# Mutating a nanobody against a deazaflavin-dependent nitroreductase

The starting design is a nanobody that sits across helices, strands and loops of a deazaflavin-dependent nitroreductase from Chloroflexota, using all three CDRs and part of its framework.

Target sequence: MKDLLIKWFMSVSSLLLRLSQGRIGSKLGTQTILILHTLGRKSGQDRAIPIAYFDYEGQYLIVASNWGREKNADWYLNLKKNPHATLEIKGKRIPVIAREAQGEEYHHWWKFAIERHPPYLDYQKMTTRHIPIMLFERVS

Starting design: DVQLVESGGGLVQPGGSLRLSCAASESLSSLYRVAWYRQGPGEQRELVAVIRIFGFTTYADSVKGRFTISRDNAKNMVYLLMSNLRPEDTAVYYCNRRSDGPWGQGTQVTVSS

Structure prediction before any mutation:
Amino acid sequence: MKDLLIKWFMSVSSLLLRLSQGRIGSKLGTQTILILHTLGRKSGQDRAIPIAYFDYEGQYLIVASNWGREKNADWYLNLKKNPHATLEIKGKRIPVIAREAQGEEYHHWWKFAIERHPPYLDYQKMTTRHIPIMLFERVS
Amino acid sequence: DVQLVESGGGLVQPGGSLRLSCAASESLSSLYRVAWYRQGPGEQRELVAVIRIFGFTTYADSVKGRFTISRDNAKNMVYLLMSNLRPEDTAVYYCNRRSDGPWGQGTQVTVSS
């Protein structure tokens, strides 16, 4: 039930963002939302999902919490195979390259993320999985 | 506010090498990242390389294996060592802590025979 509701919500949110050129559905509570475009690791097709992000001085980051589930999200796995992606923010498509934060850099950005969105602490308690943080550098 | 100033550009033959410098007005260790971007004639500005605190780097696919970004915190300098230069590397090169500006004057690199 919860998974179907989440999938429905993500589909509607993505549609609203696309139709409004990023004006509707670009915020969810205190978080800002973009559309992440990845290349499907099996299909080779464009995959687009709405997702919360942070912007810090031209670097974007996305916490791969997958709502506290034990499985990593498909978008995360797609980026591990092909790190080239596109962020769609307010109708603008931004080509980016992804990298997974590791070591001290991970701890730096985890602290940043929980200071701005404390519920990530609850997601970490809900799963035994390490919650990845993906960093995105704007290519152009 | 930290100021970053580019230098070290010039005219180089194909296959040659050049080292660009990015001088910081304050302690470099206080900056999370410094990046090199470039803009060729009639082209959009594009990422070349990034260096971050803790030593993590990112390179554009077009320069991997040829360019090396490094930092010297004691001198407050970030360097871009460019090797095996090609005509398509011709551009104005900028260093910046941000991806969206403001941009300095940059330093011109021209690769031509």

Numbering is sequential along each chain and follows no antibody scheme. In the binder's CDR1, Tyr32 lies against target Gln59, His108 and Trp109, while Arg33 forms a salt bridge with target Glu137. CDR2 covers target Arg99, Glu137 and the helix around Glu105, and CDR3 meets target Glu57, Gly58 and Arg138. The framework reaches target His84 and Val139.

Structures and outcomes alike are computed, with each verdict resting on a model's interface score rather than an experiment. Each design is compared with its parent, the best design so far.

## 1. Y32N

Can a small, polar asparagine replace the tyrosine in CDR1?

Prediction: Y32N is inferior by the score. Besides packing its ring against the target, binder Tyr32 hydrogen-bonds to target Gln59, Glu105 and Trp109. Asparagine is probably too short to do the same, though the mutant cannot be placed reliably.

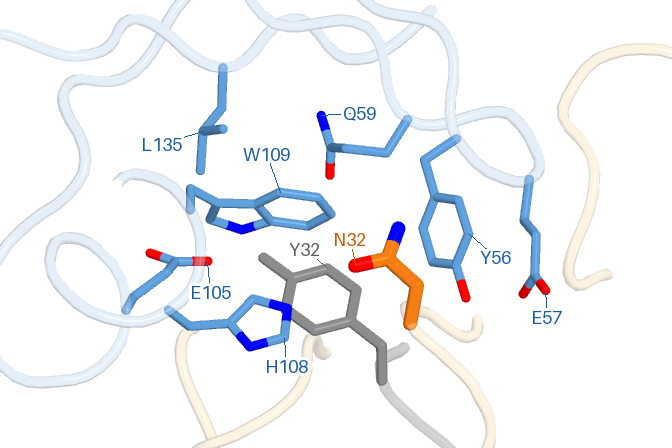
Y32N near target Gln59, Glu105, His108 and Trp109, with the old side chain in gray, the new one in orange and target residues in blue. These views use one predicted model apiece and draw its polar contacts as dashes; the text goes by what most predictions agree on, which may be fewer bonds.

## 2. Y32V

What about a hydrophobic valine at the same position?

Prediction: Y32V brings a predicted loss. Its pose is uncertain, but valine has neither a broad ring nor a hydroxyl, so it plausibly sacrifices both packing and hydrogen bonds.

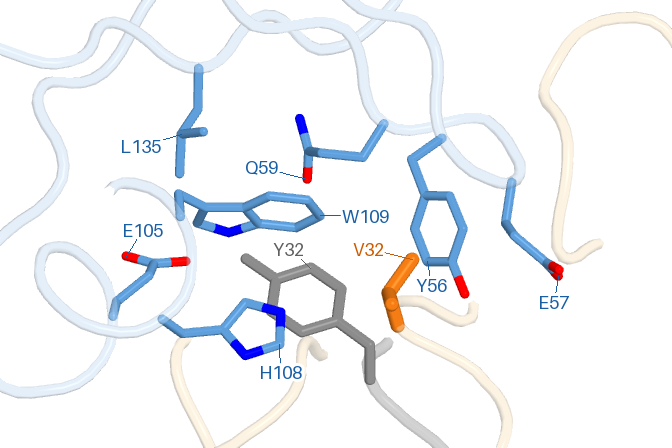
Y32V beside target Gln59, His108 and Trp109.

## 3. Y32G

What happens when glycine removes this side chain altogether?

Prediction: By the score, Y32G is inferior. No dependable structure emerges. Glycine would leave the space beside target His108 and Trp109 empty and might loosen CDR1.

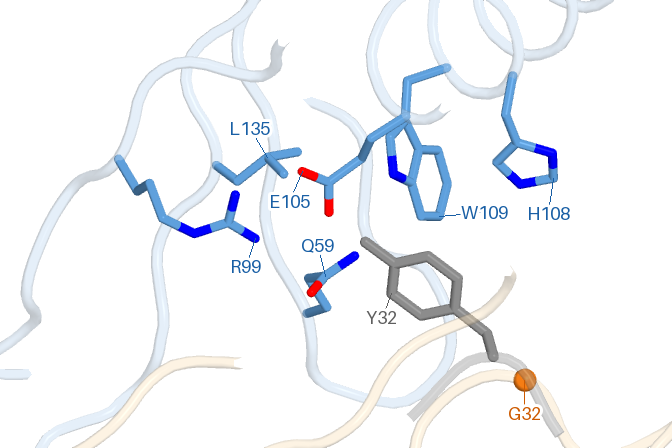
Y32G with target Gln59, Glu105, His108 and Trp109.

## 4. D100W

How does tryptophan fare in place of the aspartate in CDR3?

Prediction: The result of D100W is a predicted loss. Binder Asp100 only grazes target Arg138, and the mutant's placement is unclear, so contacts do not explain the outcome. Either the added bulk or the lost negative charge could matter.

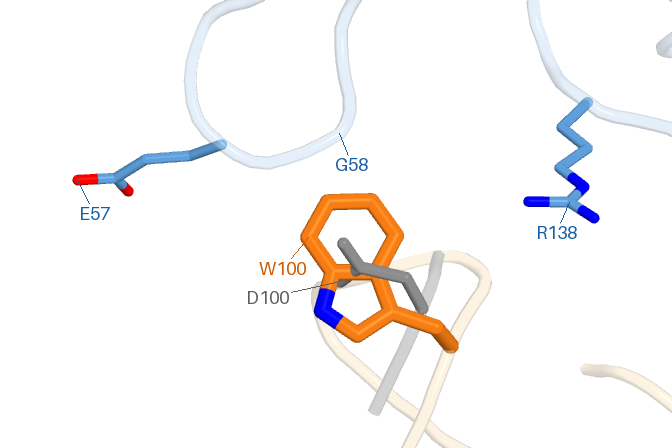
D100W near target Glu57, Gly58 and Arg138.

## 5. F56R

Does arginine suit position 56 of CDR2?

Prediction: F56R scores as inferior to the parent. Binder Phe56 rests against target Gln102 and Glu105. Arginine could in principle pair with the glutamate, but it also brings positive charge near target Arg99. Without a trustworthy pose, that repulsion remains a guess.

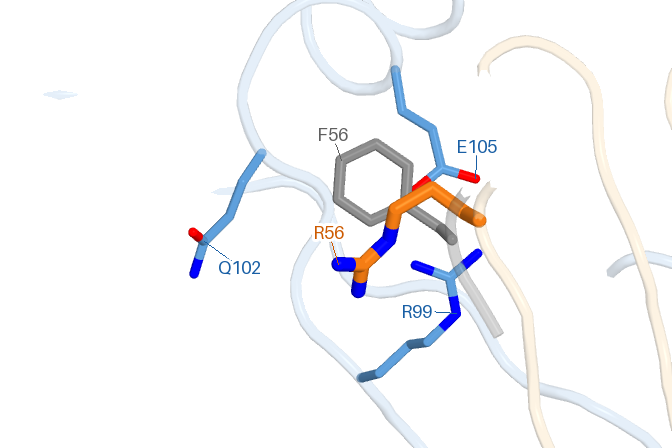
F56R among target Arg99, Gln102 and Glu105.

## 6. Y32M

Can a long, flexible methionine stand in for binder Tyr32?

Prediction: Y32M gives a predicted loss, so the starting design remains the parent. The binding geometry is unresolved. Methionine offers hydrophobic bulk but is unlikely to reproduce tyrosine's hydrogen bonds.

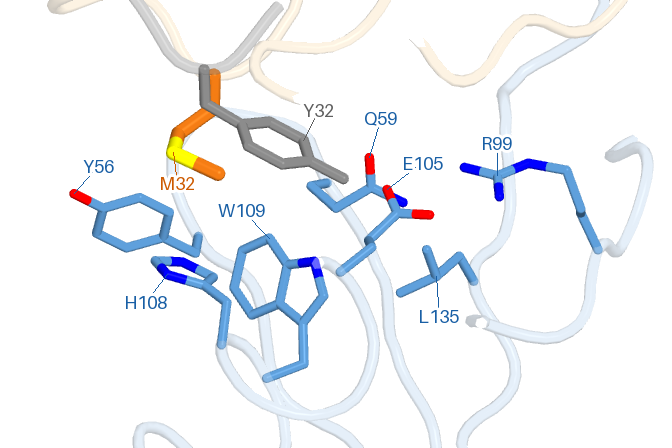
Y32M beside target Gln59, Glu105, His108 and Trp109.

## 7. R52T

What follows from exchanging the arginine in CDR2 for a short, neutral threonine?

Prediction: R52T is a large predicted gain and becomes the parent. Binder Arg52 has a salt bridge to target Glu137 and a hydrogen bond to target Gln59, but it also presses against the like-charged target Arg99. Thr52 trades these contacts for a hydrogen bond to target Glu105.

Elsewhere, binder Phe54 gains packing with target His108, and binder Thr58 with target Ile97. Relief from repulsion and crowding probably lets CDR2 settle, outweighing the lost salt bridge.

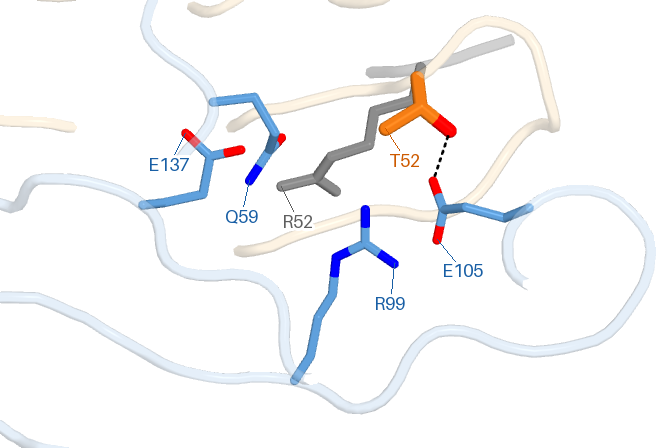
R52T with target Gln59, Arg99, Glu105 and Glu137.

## 8. Y32F

In this new parent, what if binder Tyr32 loses only its hydroxyl?

Prediction: Y32F is inferior by the score. Phe32 stays against target His108 and reaches target Tyr56, but loses the hydrogen bonds to target Glu105 and Trp109 and the packing with Gln59 and Trp109. Binder Arg33 now touches target Gln59. The hydroxyl appears to help anchor the ring.

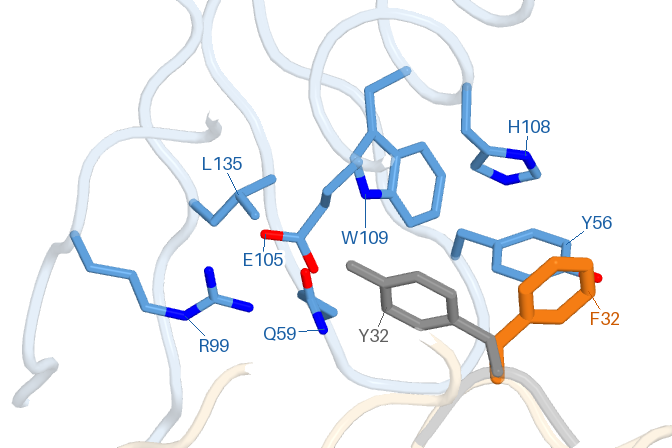
Y32F near target Tyr56, Glu105, His108 and Trp109.

## 9. V50G

How does the design respond to glycine in place of the valine in CDR2?

Prediction: V50G causes a large predicted loss. Binder Val50 leans on target Glu137, whereas glycine makes no lasting contact. Binder Tyr32 also loses its packing with target Gln59, as does binder Thr58 with target Ile97, suggesting that valine supports the surrounding interface.

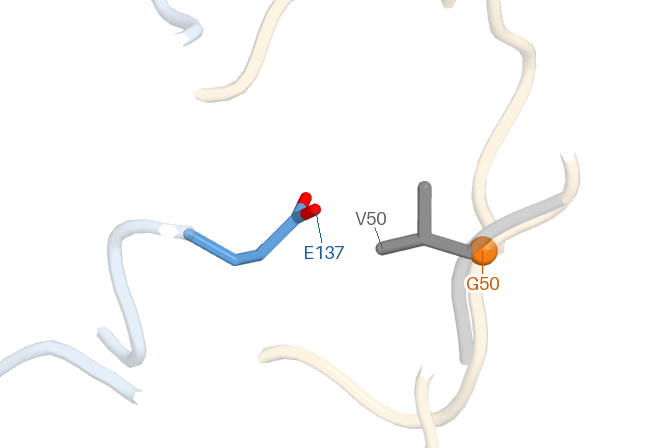
V50G next to target Glu137.

## 10. Y32K

Would a positively charged lysine serve at binder position 32?

Prediction: The score rates Y32K inferior. Lysine lies against target Tyr56 and His108, forms no salt bridge with target Glu105, and loses tyrosine's hydrogen bonds. Binder Arg33 gains packing with target Gln59 and Glu137, while binder Thr58 loses its contact with that glutamate. Again, the site seems to prefer a ring and hydroxyl together.

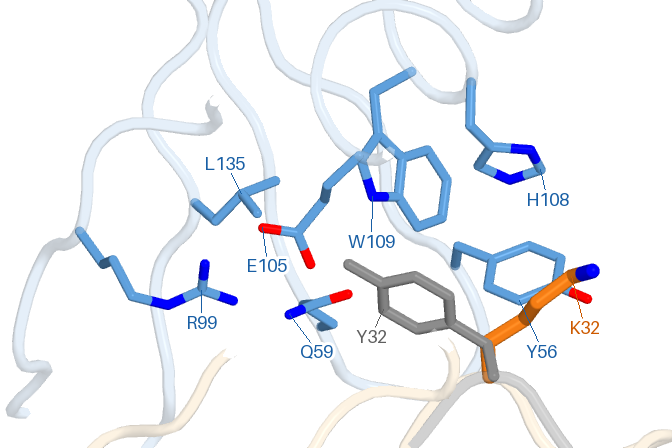
Y32K beside target Tyr56, Glu105 and His108.

## 11. F56G+T58I

What if CDR2 takes a glycine at 56 and an isoleucine at 58 together?

Prediction: F56G+T58I is superior by the score, and both mutations carry forward. Gly56 gives up the ring's packing with target Gln102 and Glu105. Ile58 keeps threonine's contacts with target Ile97 and Glu137 and replaces a hydrogen bond to target Arg99 with packing.

Binder Tyr32 adds contact with target Tyr56 and a hydrogen bond to target Gln59, while binder Arg33 settles against target Glu137. Isoleucine may suit the nonpolar parts of the target's strand side chains, but neither mutation is tested alone, so neither can take the credit.

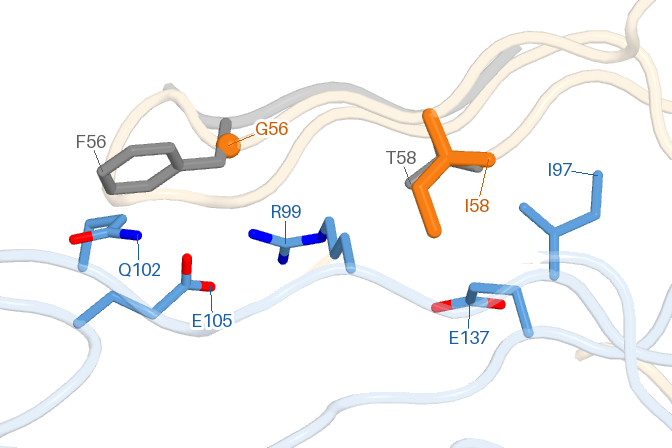
F56G+T58I with target Ile97, Arg99, Gln102, Glu105 and Glu137.

## 12. A35L

What does enlarging the alanine in CDR1 to leucine do?

Prediction: A35L yields a predicted gain and joins the parent. Binder Ala35 has no consistent target contact, and leucine merely brushes target Glu137. However, binder Arg33 gains a hydrogen bond to the backbone of target Glu57 and packing with target Gln59. Framework Tyr37 also hydrogen-bonds to the backbone of target Arg138. Leucine may therefore act indirectly, by positioning its neighbours.

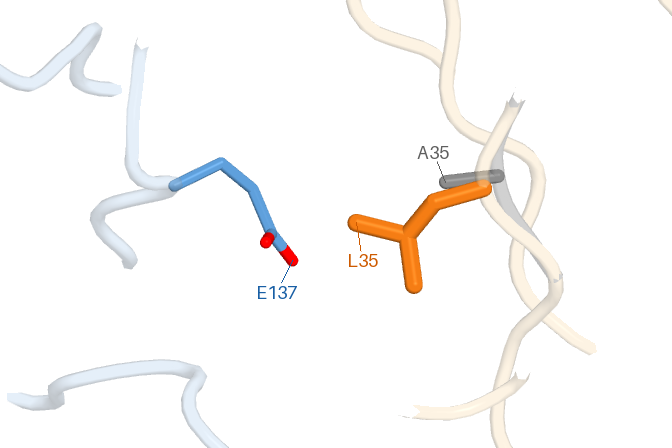
A35L near target Glu137.

## 13. G56Q

Does giving binder position 56 a glutamine side chain matter?

Prediction: G56Q is about level with the parent and is not kept. Like glycine, glutamine only skims target Arg99 and Glu105. Binder Tyr32 gains a hydrogen bond to target Arg99, but binder Thr52 loses its bond to target Glu105, and binder Ile58 leaves target Ile97. These shifts may cancel.

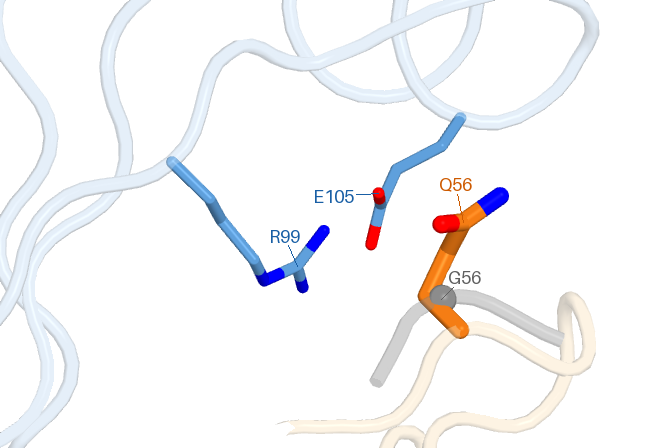
G56Q beside target Arg99 and Glu105.

## 14. R33F

Can phenylalanine take over from the arginine in CDR1?

Prediction: R33F is far inferior by the score. Binder Arg33 links target Glu137, through a salt bridge, with the backbone of target Glu57, through a hydrogen bond. Phenylalanine can supply neither, which likely explains the loss, although the mutant has no reliable pose.

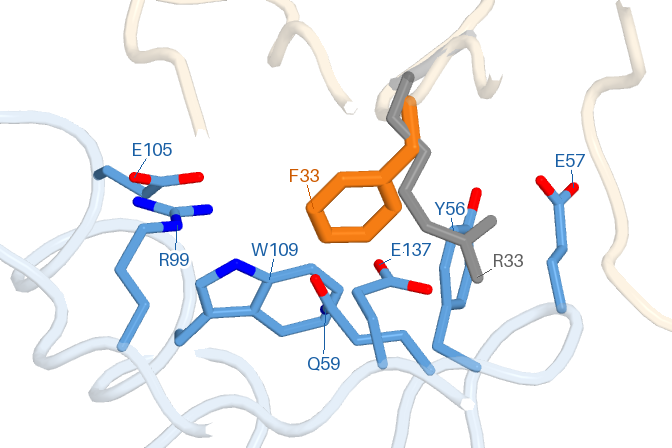
R33F laid onto the parent's pose, with target Glu57, Gln59 and Glu137.

## 15. F54G+R98Y

What comes of pairing glycine at 54 in CDR2 with tyrosine at 98 in CDR3?

Prediction: A large predicted loss follows from F54G+R98Y. In the parent, binder Phe54 covers target Glu104, Glu105 and His108, and binder Arg98 lies against target Glu57. Removing the ring from the helix or the positive charge from beside the glutamate could each hurt. The mutant's placement is uncertain, and the two effects cannot be separated.

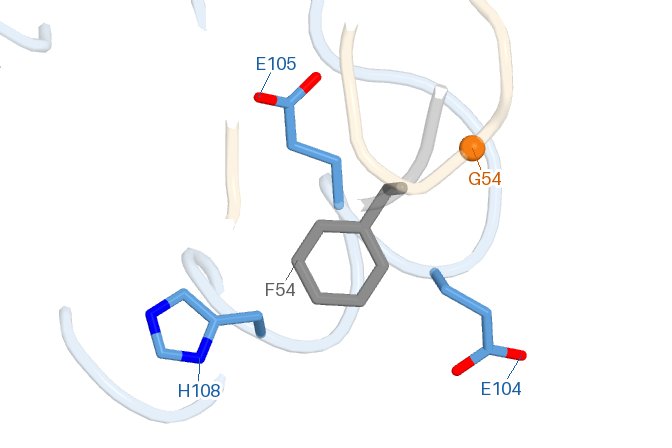
F54G with target Glu104, Glu105 and His108.

## What this target wants from a binder

The best design carries A35L+R52T+F56G+T58I. It is far superior to the start by the score, and its interface is confidently predicted.

Final design: DVQLVESGGGLVQPGGSLRLSCAASESLSSLYRVLWYRQGPGEQRELVAVITIFGGTIYADSVKGRFTISRDNAKNMVYLLMSNLRPEDTAVYYCNRRSDGPWGQGTQVTVSS

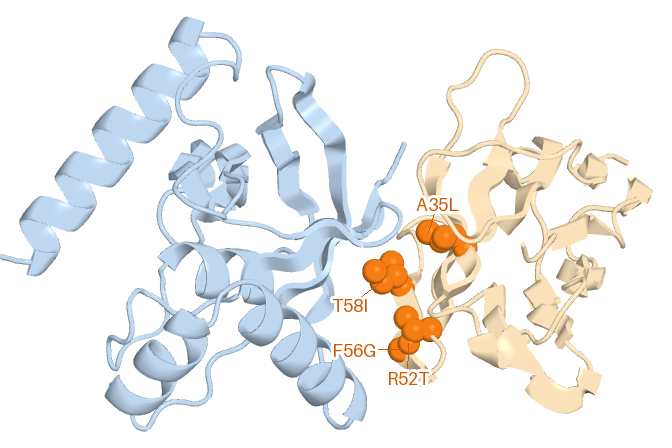
The whole final complex, with the target in pale blue, the binder in pale orange and side chains that differ from the start as orange spheres.

In CDR1, the predictions favor tyrosine at 32, for packing and hydrogen bonds around target Gln59, Glu105 and Trp109. They also favor arginine at 33, opposite target Glu137, and leucine at 35, apparently as support.

In CDR2, they favor valine at 50 against target Glu137 and a small, neutral threonine at 52. Isoleucine at 58, lying across target Ile97, Arg99 and Glu137, is favored in combination with glycine at 56, where glutamine does about as well.

Binder Phe54 and Arg98 are worth retaining, though the evidence covers them only as a pair. Other modelled contacts persist untested: binder Leu47 with target Val139, binder Asp61 with target His84, binder Arg97 with target Glu57, and binder Ser99 with target Gly58.

The predictions disfavor every tested replacement of binder Tyr32, as well as phenylalanine at 33, glycine at 50, tryptophan at 100, and arginine at 52 or 56, near target Arg99.